# A minibinder against ribosomal-protein-alanine N-acetyltransferase

A tyrosine, the first of two adjacent ones in a loop, is the landmark of this site on ribosomal-protein-alanine N-acetyltransferase from Thermoprotei. It offers a binder both an aromatic ring and backbone groups for hydrogen bonding. Around it lie further tyrosines, several acidic side chains and a partly hydrophobic helix.

Target sequence: MPPTYQGLGITYSMNAGEAISCSGNPPEDLLNEIYGVELTCFKDPYPPRLLLYYVRLAPDLFIVCRSGEKIVGYAIGVIENYGRTGHVVSICVHKDHRRKGVGRILMETLEKLFIEKGAIEAKLEVRVSNEPAINLYRSMGYTIANIYHSYYSDGEDAYIMIKSLSKTRNVSPRYIS

Starting minibinder, 71 residues: DDELVPLYDRFLKPISNDGVKAYRVRNRAIVFLKSDMDDELLEDLARSIMRKYGVESVRFVKSNGEIVEIR

Computed backbone of the complex, before any changes:
């Protein structure tokens, strides 16, 4: 799959007709705007140089979603475990655009890309106190597999949640035999 | 050994691939890198690690064996 510098986006129609356009491989000059979104999501935001590192590491798995010209959310994926695992490293929806399905769109976009790259599992970390995110991930088929203690800068634990992505029994309905 | 304490941390996620690649040993952190990071990024990560864990220095070990230590 060739990276598209200008981005071949996928446009989603939201409730009330709002259009959300998402694409990978963001230009590096967008990093300041992405950092602005990051600041609305985390008490311990990744510094811009770390976001730059991720853009360069796996540019097609760095997804940005826009409403009009504004970035409303982003997600960062990485392939790990010899190609078997898609790791959602970070996901952030701007505080003013939440509860409109952008988070689900970001996750679904990454999951499709992970599958295209051959991953059979998706993995993420989430604050144990973040019930809205945990509920979203459960509704998408993620389950809690582990806890990392004191994972976040303020000492909060993280749940490690995983989902099967492969063409195995768990990826598709009970196959129509 | 008994003095190696694995670190699982949100800021160490990009460095650890599929397992723990960062450790605390007494007053130092040792972090094994999988891919290149520029020195300014290493400085940012080290400050975060030192602040959170109270270590006096962070030693980054690059995949080519080069060592960058930040105090």
């Amino acid at each position: 799959m060739p990276p598209t510098y200008q981005g071949l986006g996928i446009t989603y129609s939201m409730n009330a007709g709002e259009a959300i356009s998402c694409s990978g491989n963001p230009p590096e000059d967008l990093l300041n705007e992405i950092y602005g979104v990051e600041l609305t999501c985390f008490k311990d935001p990744y510094p811009p140089r770390l976001l730059l590192y991720y853009v360069r590491l796996a540019p097609d798995l760095f997804i940005v979603c826009r409403s009009g010209e504004k970035i409303v959310g982003y997600a960062i994926g990485v392939i790990e475990n010899y190609g078997r695992t898609g790791h959602v490293v970070s996901i952030c929806v701007h505080k003013d655009h939440r509860r409109k399905g952008v988070g689900r769109i970001l996750m679904e976009t990454l999951e499709k890309l992970f599958i295209e790259k051959g991953a059979i599992e998706a993995k993420l970390e989430v604050r144990v106190s973040n019930e809205p995110a945990i509920n979203l991930y459960r509704s998408m088929g993620y389950t809690i597999a582990n806890i990392y203690h004191s994972y976040y800068s303020d000492g909060e634990d993280a749940y490690i949640m995983i989902k099967s992505l492969s063409k195995t029994r768990n990826v598709s309905p009970r196959y129509i035999s | 050994d008994d003095e190696l304490v694995p670190l699982y941390d949100r800021f160490l996620k990009p460095i650890s691939n599929d397992g723990v690649k960062a450790y605390r040993v007494r007053n130092r952190a040792i972090v094994f890198l999988k891919s290149d990071m520029d020195d300014e990024l290493l400085e940012d990560l080290a400050r975060s690690i030192m602040r959170k864990y109270g270590v006096e220095s962070v030693r980054f070990v690059k995949s080519n064996g080069e060592i960058v230590e930040i105090r």

All structures and effects described here come from computation, and none from experiment. Each round edits the binder and compares the result with the reference, the best design so far.

## Round 1: Tyr8Met

Tyr8, in a binder loop, rests against target Tyr148. Replacing it with methionine is predicted to be deleterious, and the starting design remains the reference. Met8 still reaches Tyr148, but a flexible chain may be a poorer partner for that ring than tyrosine is. Nearby, binder Arg10 trades its salt bridge with target Asp44 for a hydrogen bond to target Ser90.

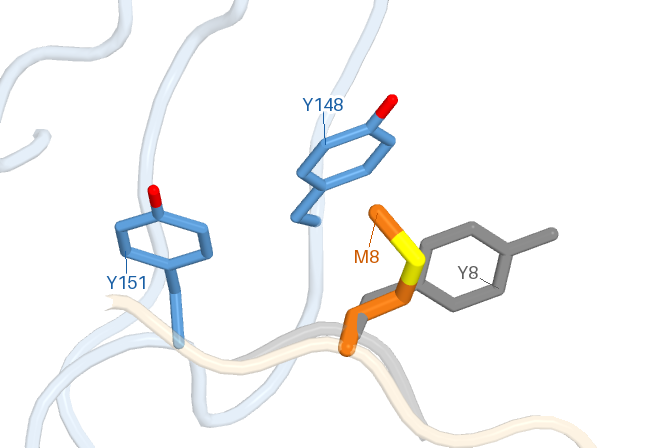
Tyr8Met beside Tyr148 and Tyr151, with the old side chain gray, the new one orange and target residues blue. Throughout, dashed lines are the polar contacts of just the one model drawn; the discussion ignores those that don't recur across predictions.

## Round 2: Arg10Trp, Ser35Phe and Asp38Trp

All three positions lie in loops. Arg10 forms salt bridges with the target's Glu38 and Asp44 and lies against its Phe42, Tyr46, Tyr151 and Tyr152. Ser35 hydrogen-bonds to target Tyr53, and Asp38 pairs with target Arg49.

The variant ranks lower and is dropped. Trp10 keeps much of the aromatic packing, Phe35 meets target Leu57, and Trp38 lies on target Leu52, Tyr53 and Arg56. The salt bridges at both charged positions are gone, however, and the added bulk apparently does not compensate.

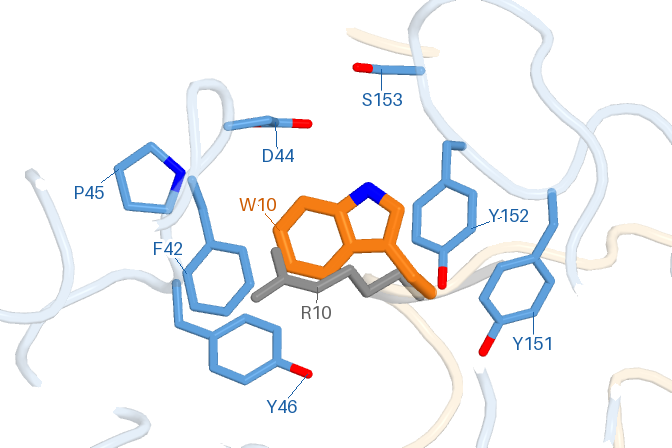
Arg10Trp among target Phe42, Asp44, Tyr46, Tyr151 and Tyr152.

## Round 3: Arg10Val and Glu40Ala

Arg10, with its acidic and aromatic partners, becomes valine. Glu40, which lies against target Arg49 from the binder's first helix, becomes alanine. Predicted affinity falls sharply, so neither edit is kept. The model cannot place this binder reliably. Valine lacks arginine's reach and charge, a plausible cause, although Ala40 may contribute.

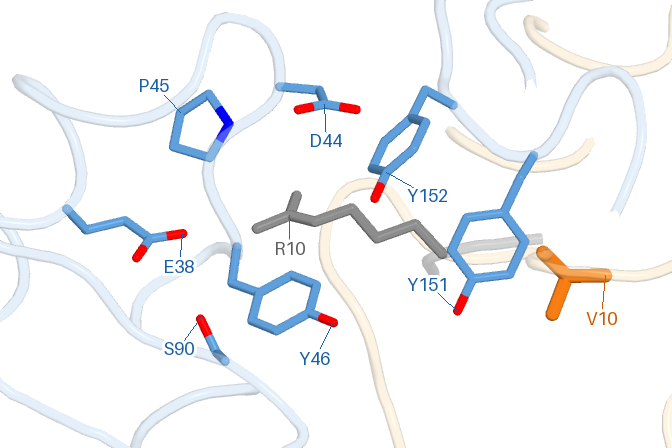
Arg10Val, overlaid on the earlier pose, with target Glu38, Asp44, Tyr46 and Tyr151.

## Round 4: Tyr8Glu and Arg10Leu

These edits replace the ring that meets target Tyr148 and the cation that meets target Glu38 and Asp44. The pair ranks far lower and is discarded, with no dependable binding geometry emerging. Together the edits make the loop more negative, which probably suits this acidic part of the site poorly.

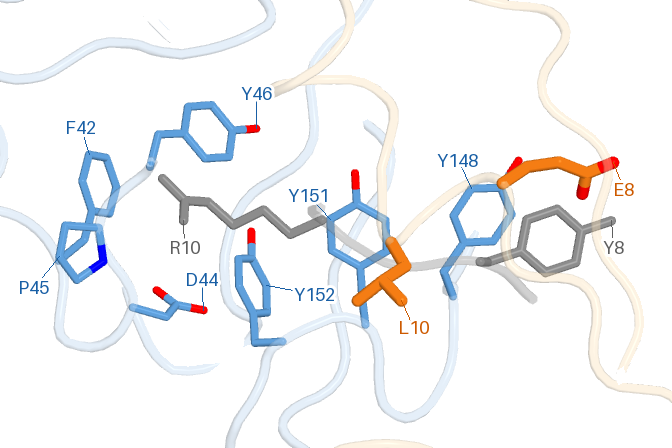
Arg10Leu and Tyr8Glu, superimposed on the earlier pose, near target Asp44, Tyr46, Tyr148 and Tyr151.

## Round 5: Asp38Glu

Binder Asp38, the salt-bridge partner of target Arg49, gains one methylene group. The edit is predicted to be neutral, and the reference stands. The longer side chain pairs with target Arg56 instead, so one ion pair seems to substitute for another of similar value.

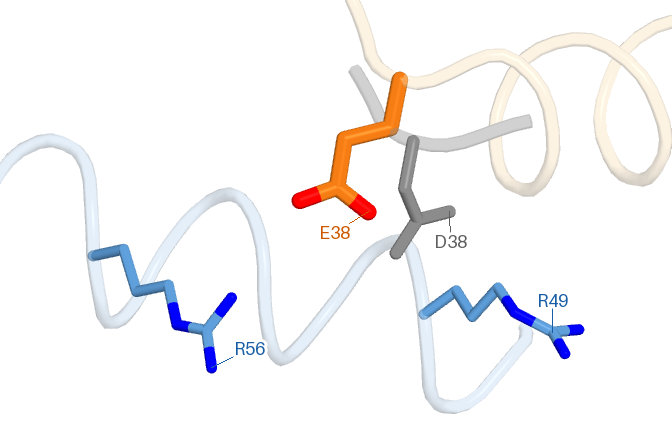
Asp38Glu with target Arg49 and Arg56.

## Round 6: Arg10Ala, Phe11Ile and Asp36Tyr

Next to Arg10 and its salt bridges, Phe11 covers the target's Asp44, Tyr46 and Pro47. Asp36, in another loop, only grazes target Tyr53. Changing all three lowers predicted affinity, and the set is rejected.

Ala10 retains the backbone hydrogen bond to target Tyr151 but has no salt bridges. Ile11 makes no lasting contact, and Tyr36 remains peripheral. The loss probably arises at positions 10 and 11, in unknown shares.

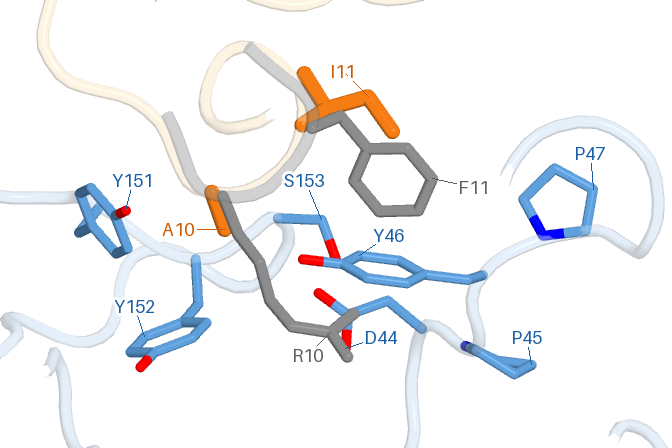
Arg10Ala and Phe11Ile near target Asp44, Tyr46, Pro47 and Tyr151.

## Round 7: Tyr8Pro, Phe11Ile and Glu40Leu

In the reference, Tyr8 meets target Tyr148, Phe11 covers the target loop from Asp44 to Pro47, and Glu40 meets target Arg49. The combination is predicted to be deleterious and goes no further. Pro8 and Leu40 keep their partners, while Ile11 touches only target Tyr46. Binder Arg10 also loses its backbone bond to target Tyr151, suggesting that the altered loop sits less snugly.

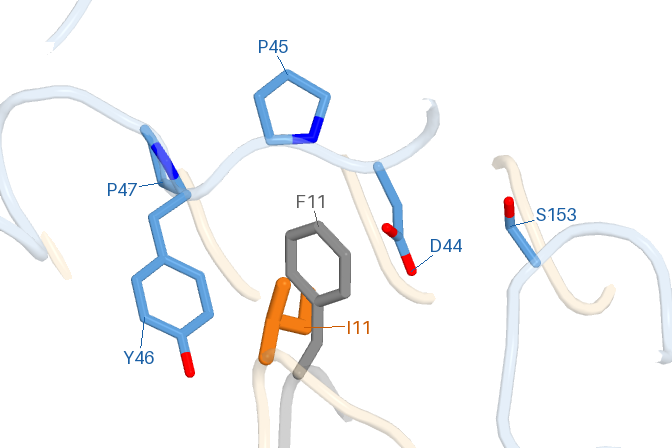
Phe11Ile beside target Asp44, Pro45, Tyr46 and Pro47.

## Round 8: Lys13Phe, Asp36Gln and Leu45Trp

Lys13 extends from the binder loop to the target's His87, Val89 and Tyr151 and forms a salt bridge with its Glu125. Asp36 is marginal to the interface, and helical Leu45 has no persistent target contact.

This variant ranks far below the reference and is set aside. Its position on the target is uncertain. A phenyl ring may be ill suited to the polar surroundings of position 13, but Trp45 could also disturb the binder's own fold.

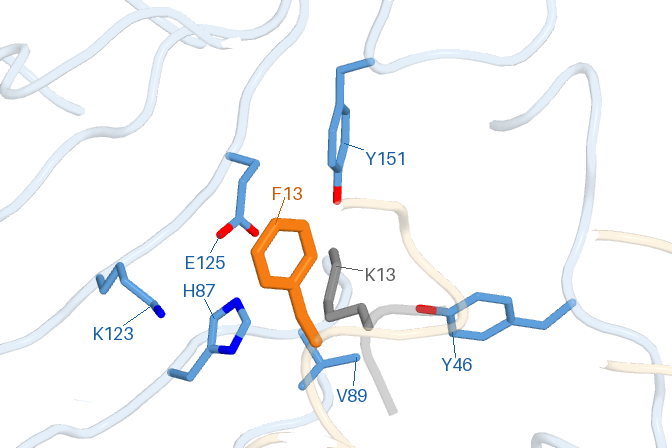
Lys13Phe with target His87, Val89, Glu125 and Tyr151.

## Round 9: Asp9Asn, Leu41Val and Lys52Val

Loop residue Asp9 brushes target Tyr151. From the first helix, Leu41 contacts target Arg49, Leu50 and Tyr53, while Lys52 hydrogen-bonds to the target backbone from Ser150 to Tyr152. Predicted affinity falls, leaving the reference unchanged. Asn9 settles against Tyr151, but Val41 no longer reaches Tyr53, and Val52 has no side-chain donor for the backbone. Either shortening could account for the result.

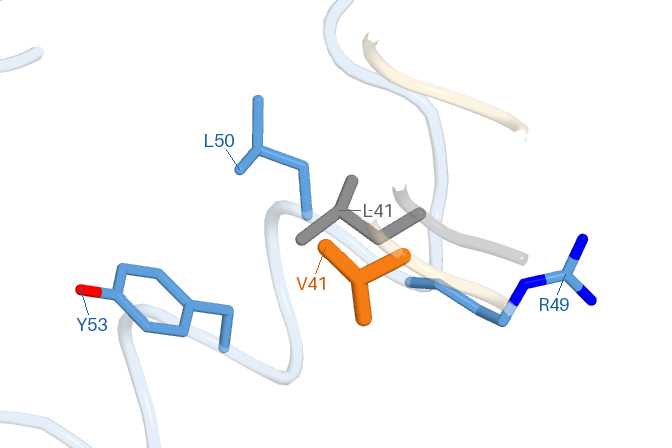
Leu41Val facing target Arg49, Leu50 and Tyr53.

## Round 10: Asp44Asn

The binder's own Asp44, in the first helix, lightly touches target Pro47 and Arg49. The amide version ranks lower and is not retained. Asn44 lies against Arg49 but offers it no negative charge, which may weaken a longer-range attraction. Binder Arg10 also loses contacts with target Asp44 and Tyr151, a shift with no obvious local explanation.

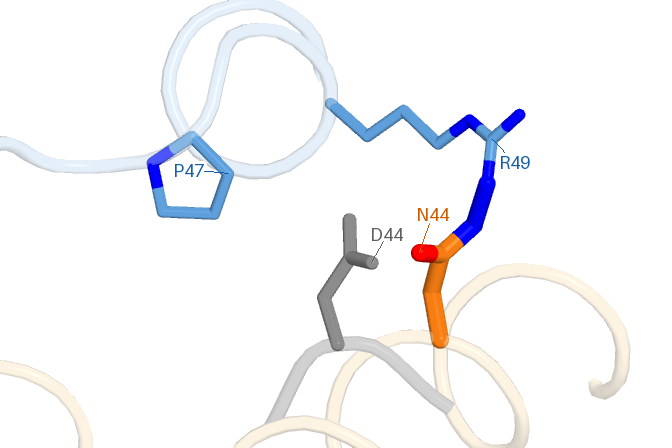
Binder edit Asp44Asn near target Pro47 and Arg49.

## Round 11: Tyr8Trp, Arg10Tyr and Asp44Glu

The ring on target Tyr148 is enlarged, the arginine serving target Glu38 and Asp44 becomes aromatic, and the acid near target Arg49 is lengthened. The set is predicted to be strongly deleterious and is abandoned. No reliable complex is obtained. Loss of the charge at position 10 is again a suspect, though the edits cannot be separated.

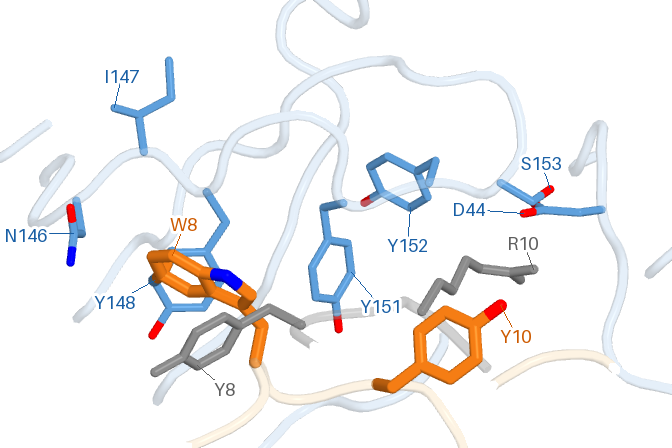
Arg10Tyr and Tyr8Trp with target Asp44, Tyr148, Tyr151 and Tyr152.

## Round 12: Lys13Ser, Pro14Gly and Lys52Arg

Lys13 pairs with target Glu125, and its loop neighbor Pro14 rests on target Leu50, Tyr53 and Tyr54. Lys52 binds the target backbone from Ser150 to Tyr152. The variant ranks higher and becomes the reference, with all three edits carried forward.

Ser13 hydrogen-bonds to the target's His87, Glu125 and Tyr151. Gly14 gives up most of the proline's packing, and Arg52 keeps a bond to the backbone of target Ser150. A small hydroxyl beside a flexible glycine may fit this polar recess better, but the round does not isolate any one edit.

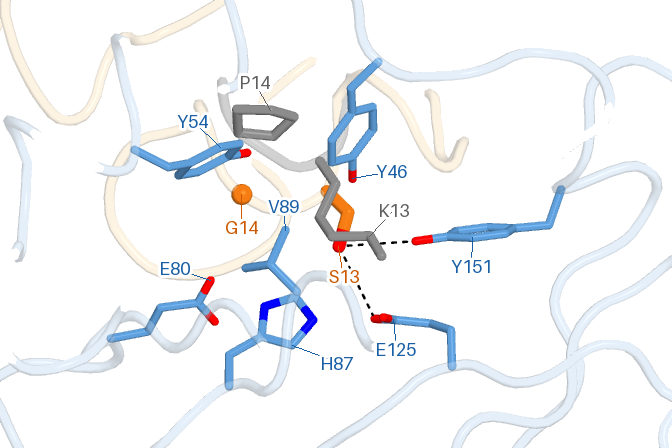
Lys13Ser and Pro14Gly among target Tyr54, His87, Val89, Glu125 and Tyr151.

## Round 13: Arg52Thr

Arg52 reaches from the binder helix to the backbone of target Ser150. With threonine here, predicted affinity falls, so arginine stays. Thr52 only skims target Ser153. It can donate a hydrogen bond, but seems too short to span the gap that lysine and arginine both cross.

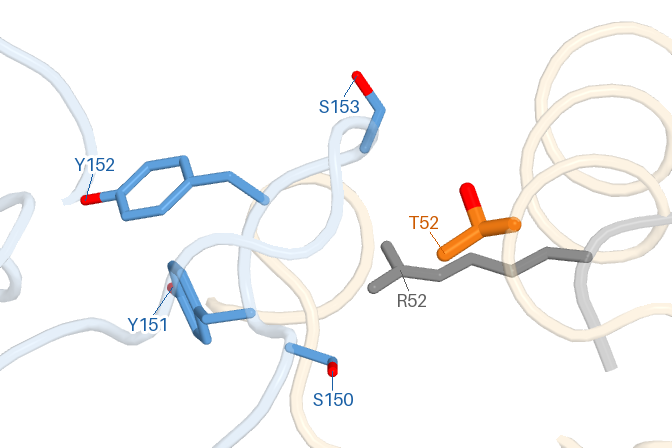
Arg52Thr opposite the target loop from Ser150 to Ser153.

## Round 14: Asp9Tyr and Phe11Trp

Asp9 makes glancing contact with target Tyr151, and Phe11 now lies on target Asp44 and Tyr46. The two edits are predicted to be beneficial and enter the reference together.

Tyr9 stays at the fringe. Trp11 spreads over the target's Pro45, Tyr46 and Pro47 and hydrogen-bonds to its backbone at Asp44 and Pro45. Binder Gly14 also gains a backbone bond to target Tyr54. The indole, with a broad face and an NH donor, is the likelier source of the gain, although it is not tested alone.

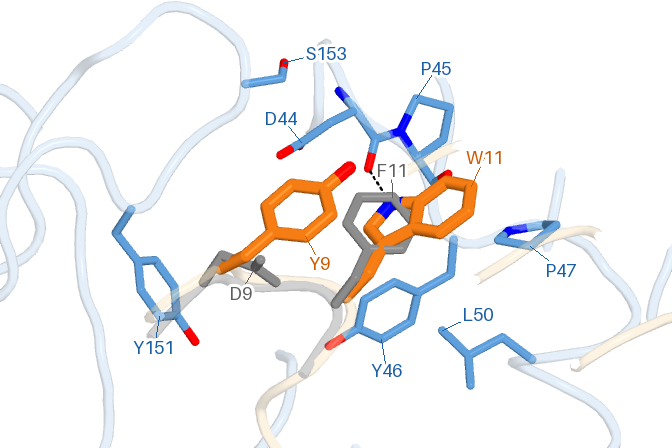
Phe11Trp and Asp9Tyr with target Asp44, Pro45, Tyr46, Pro47 and Tyr151.

## Round 15: Gly19Asp

Gly19 sits in a binder loop without any sustained target contact. Predicted affinity rises with aspartate, and this design takes over as the reference. Asp19 forms a salt bridge with target Lys123, which apparently outweighs the nearby negative charge of target Glu80. Binder Ser13 also gains hydrogen bonds involving the backbone with target His87 and Val89, and binder Asn17 settles on Glu80.

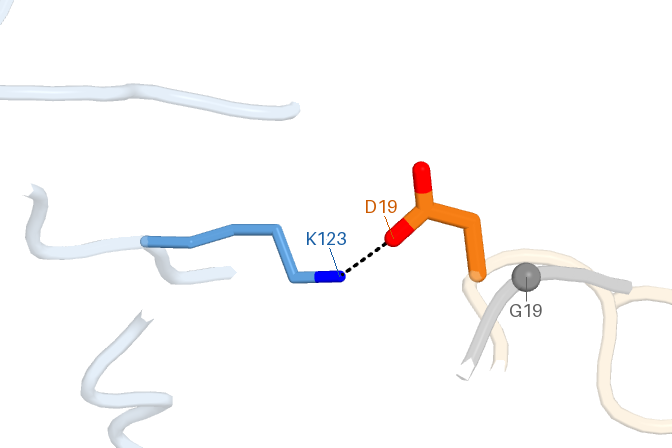
Gly19Asp with target Lys123.

## Round 16: Gly14Pro

Gly14 hydrogen-bonds through its backbone to target Tyr54, and this edit restores the original proline. The variant ranks much lower, so glycine is retained. Pro14 keeps that bond and packs against target Tyr54 and Val89, but binder Ser13 loses its newly gained bonds to target His87 and Val89. In this version of the loop, the rigid ring probably restricts how the neighboring serine can sit.

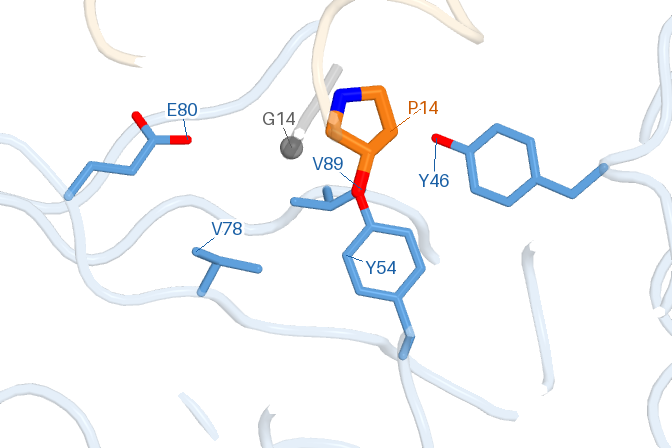
Gly14Pro near target Tyr46, Tyr54 and Val89.

## Round 17: Tyr8Phe and Arg52Tyr

Tyr8 now contacts both Tyr148 and Tyr151 of the target, and Arg52 binds the target backbone at Ser150 and Tyr152. Predicted affinity drops steeply, and neither edit is adopted. Both replacements preserve these contacts, and Tyr52 even adds packing, so the local picture does not explain the result. Further away, binder Ser13 again loses bonds to target His87 and Val89.

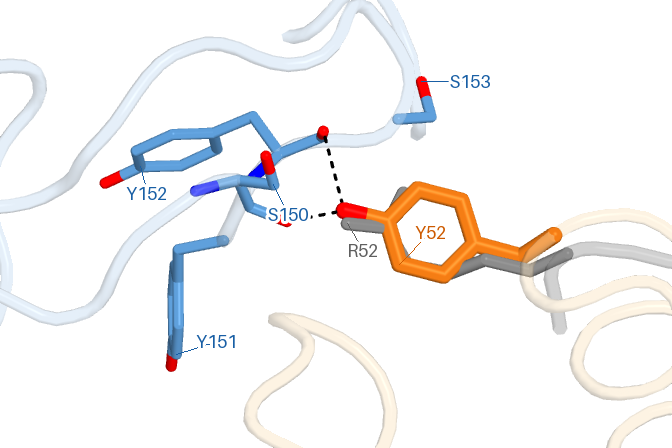
Arg52Tyr against target Ser150, Tyr151, Tyr152 and Ser153.

## Round 18: Tyr8Ser

Serine keeps a hydroxyl at position 8 but removes the ring that lies on target Tyr148 and Tyr151. The edit is predicted to be highly deleterious, and the reference holds. Ser8 touches only Tyr148, and the same Ser13 bonds disappear. Taken with the methionine variant, this suggests that the tyrosine ring helps to seat the whole loop.

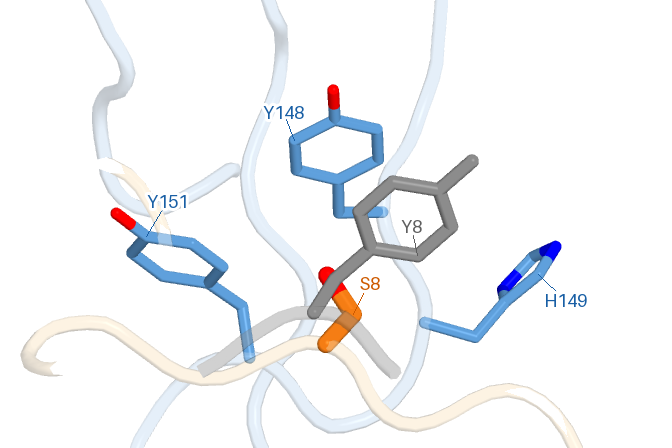
Tyr8Ser beside target Tyr148, His149 and Tyr151.

## The final design

The best design is the one from round 15, which ranks far above the start and has a confidently predicted interface. It carries Asp9Tyr, Phe11Trp, Lys13Ser, Pro14Gly, Gly19Asp and Lys52Arg.

Final sequence: DDELVPLYYRWLSGISNDDVKAYRVRNRAIVFLKSDMDDELLEDLARSIMRRYGVESVRFVKSNGEIVEIR

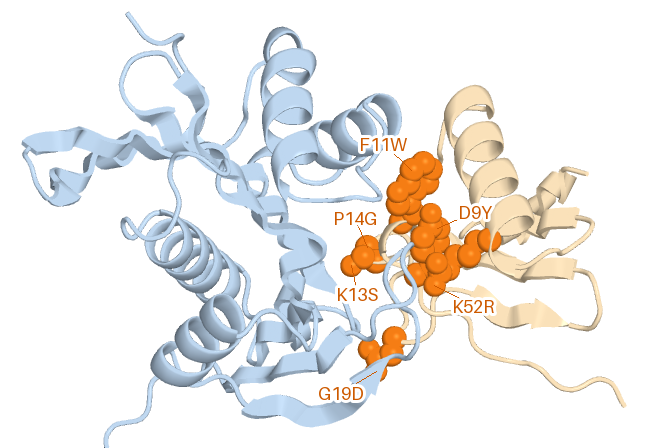
The final complex, with the target pale blue, the binder pale orange and side chains that differ from the start as orange spheres.

## What this target wants from a binder

The binder loop from position 8 to 19 carries most of the modelled interface. The predictions favor tyrosine at 8 against target Tyr148 and Tyr151, and arginine at 10 to meet target Glu38 and Asp44 among aromatic rings. Every variant lacking that arginine ranks lower, though each carries other edits too. They also favor a large aromatic donor at 11 over the target's Pro45 to Pro47, a small polar residue at 13 followed by glycine, and an acid at 19 for target Lys123.

On the binder's first helix, the preferred designs keep leucine at 41 against target Leu50 and Tyr53, aspartate at 44 near target Arg49, and a long, basic donor at 52 for the backbone around target Ser150. Either acid serves at binder position 38.

The predictions argue against losing the ring at 8, placing proline after Ser13, neutralizing binder Asp44 or shortening residue 52. Variants that exchange charged contacts for hydrophobic bulk also fare poorly, and added packing alone is no guide to higher predicted affinity.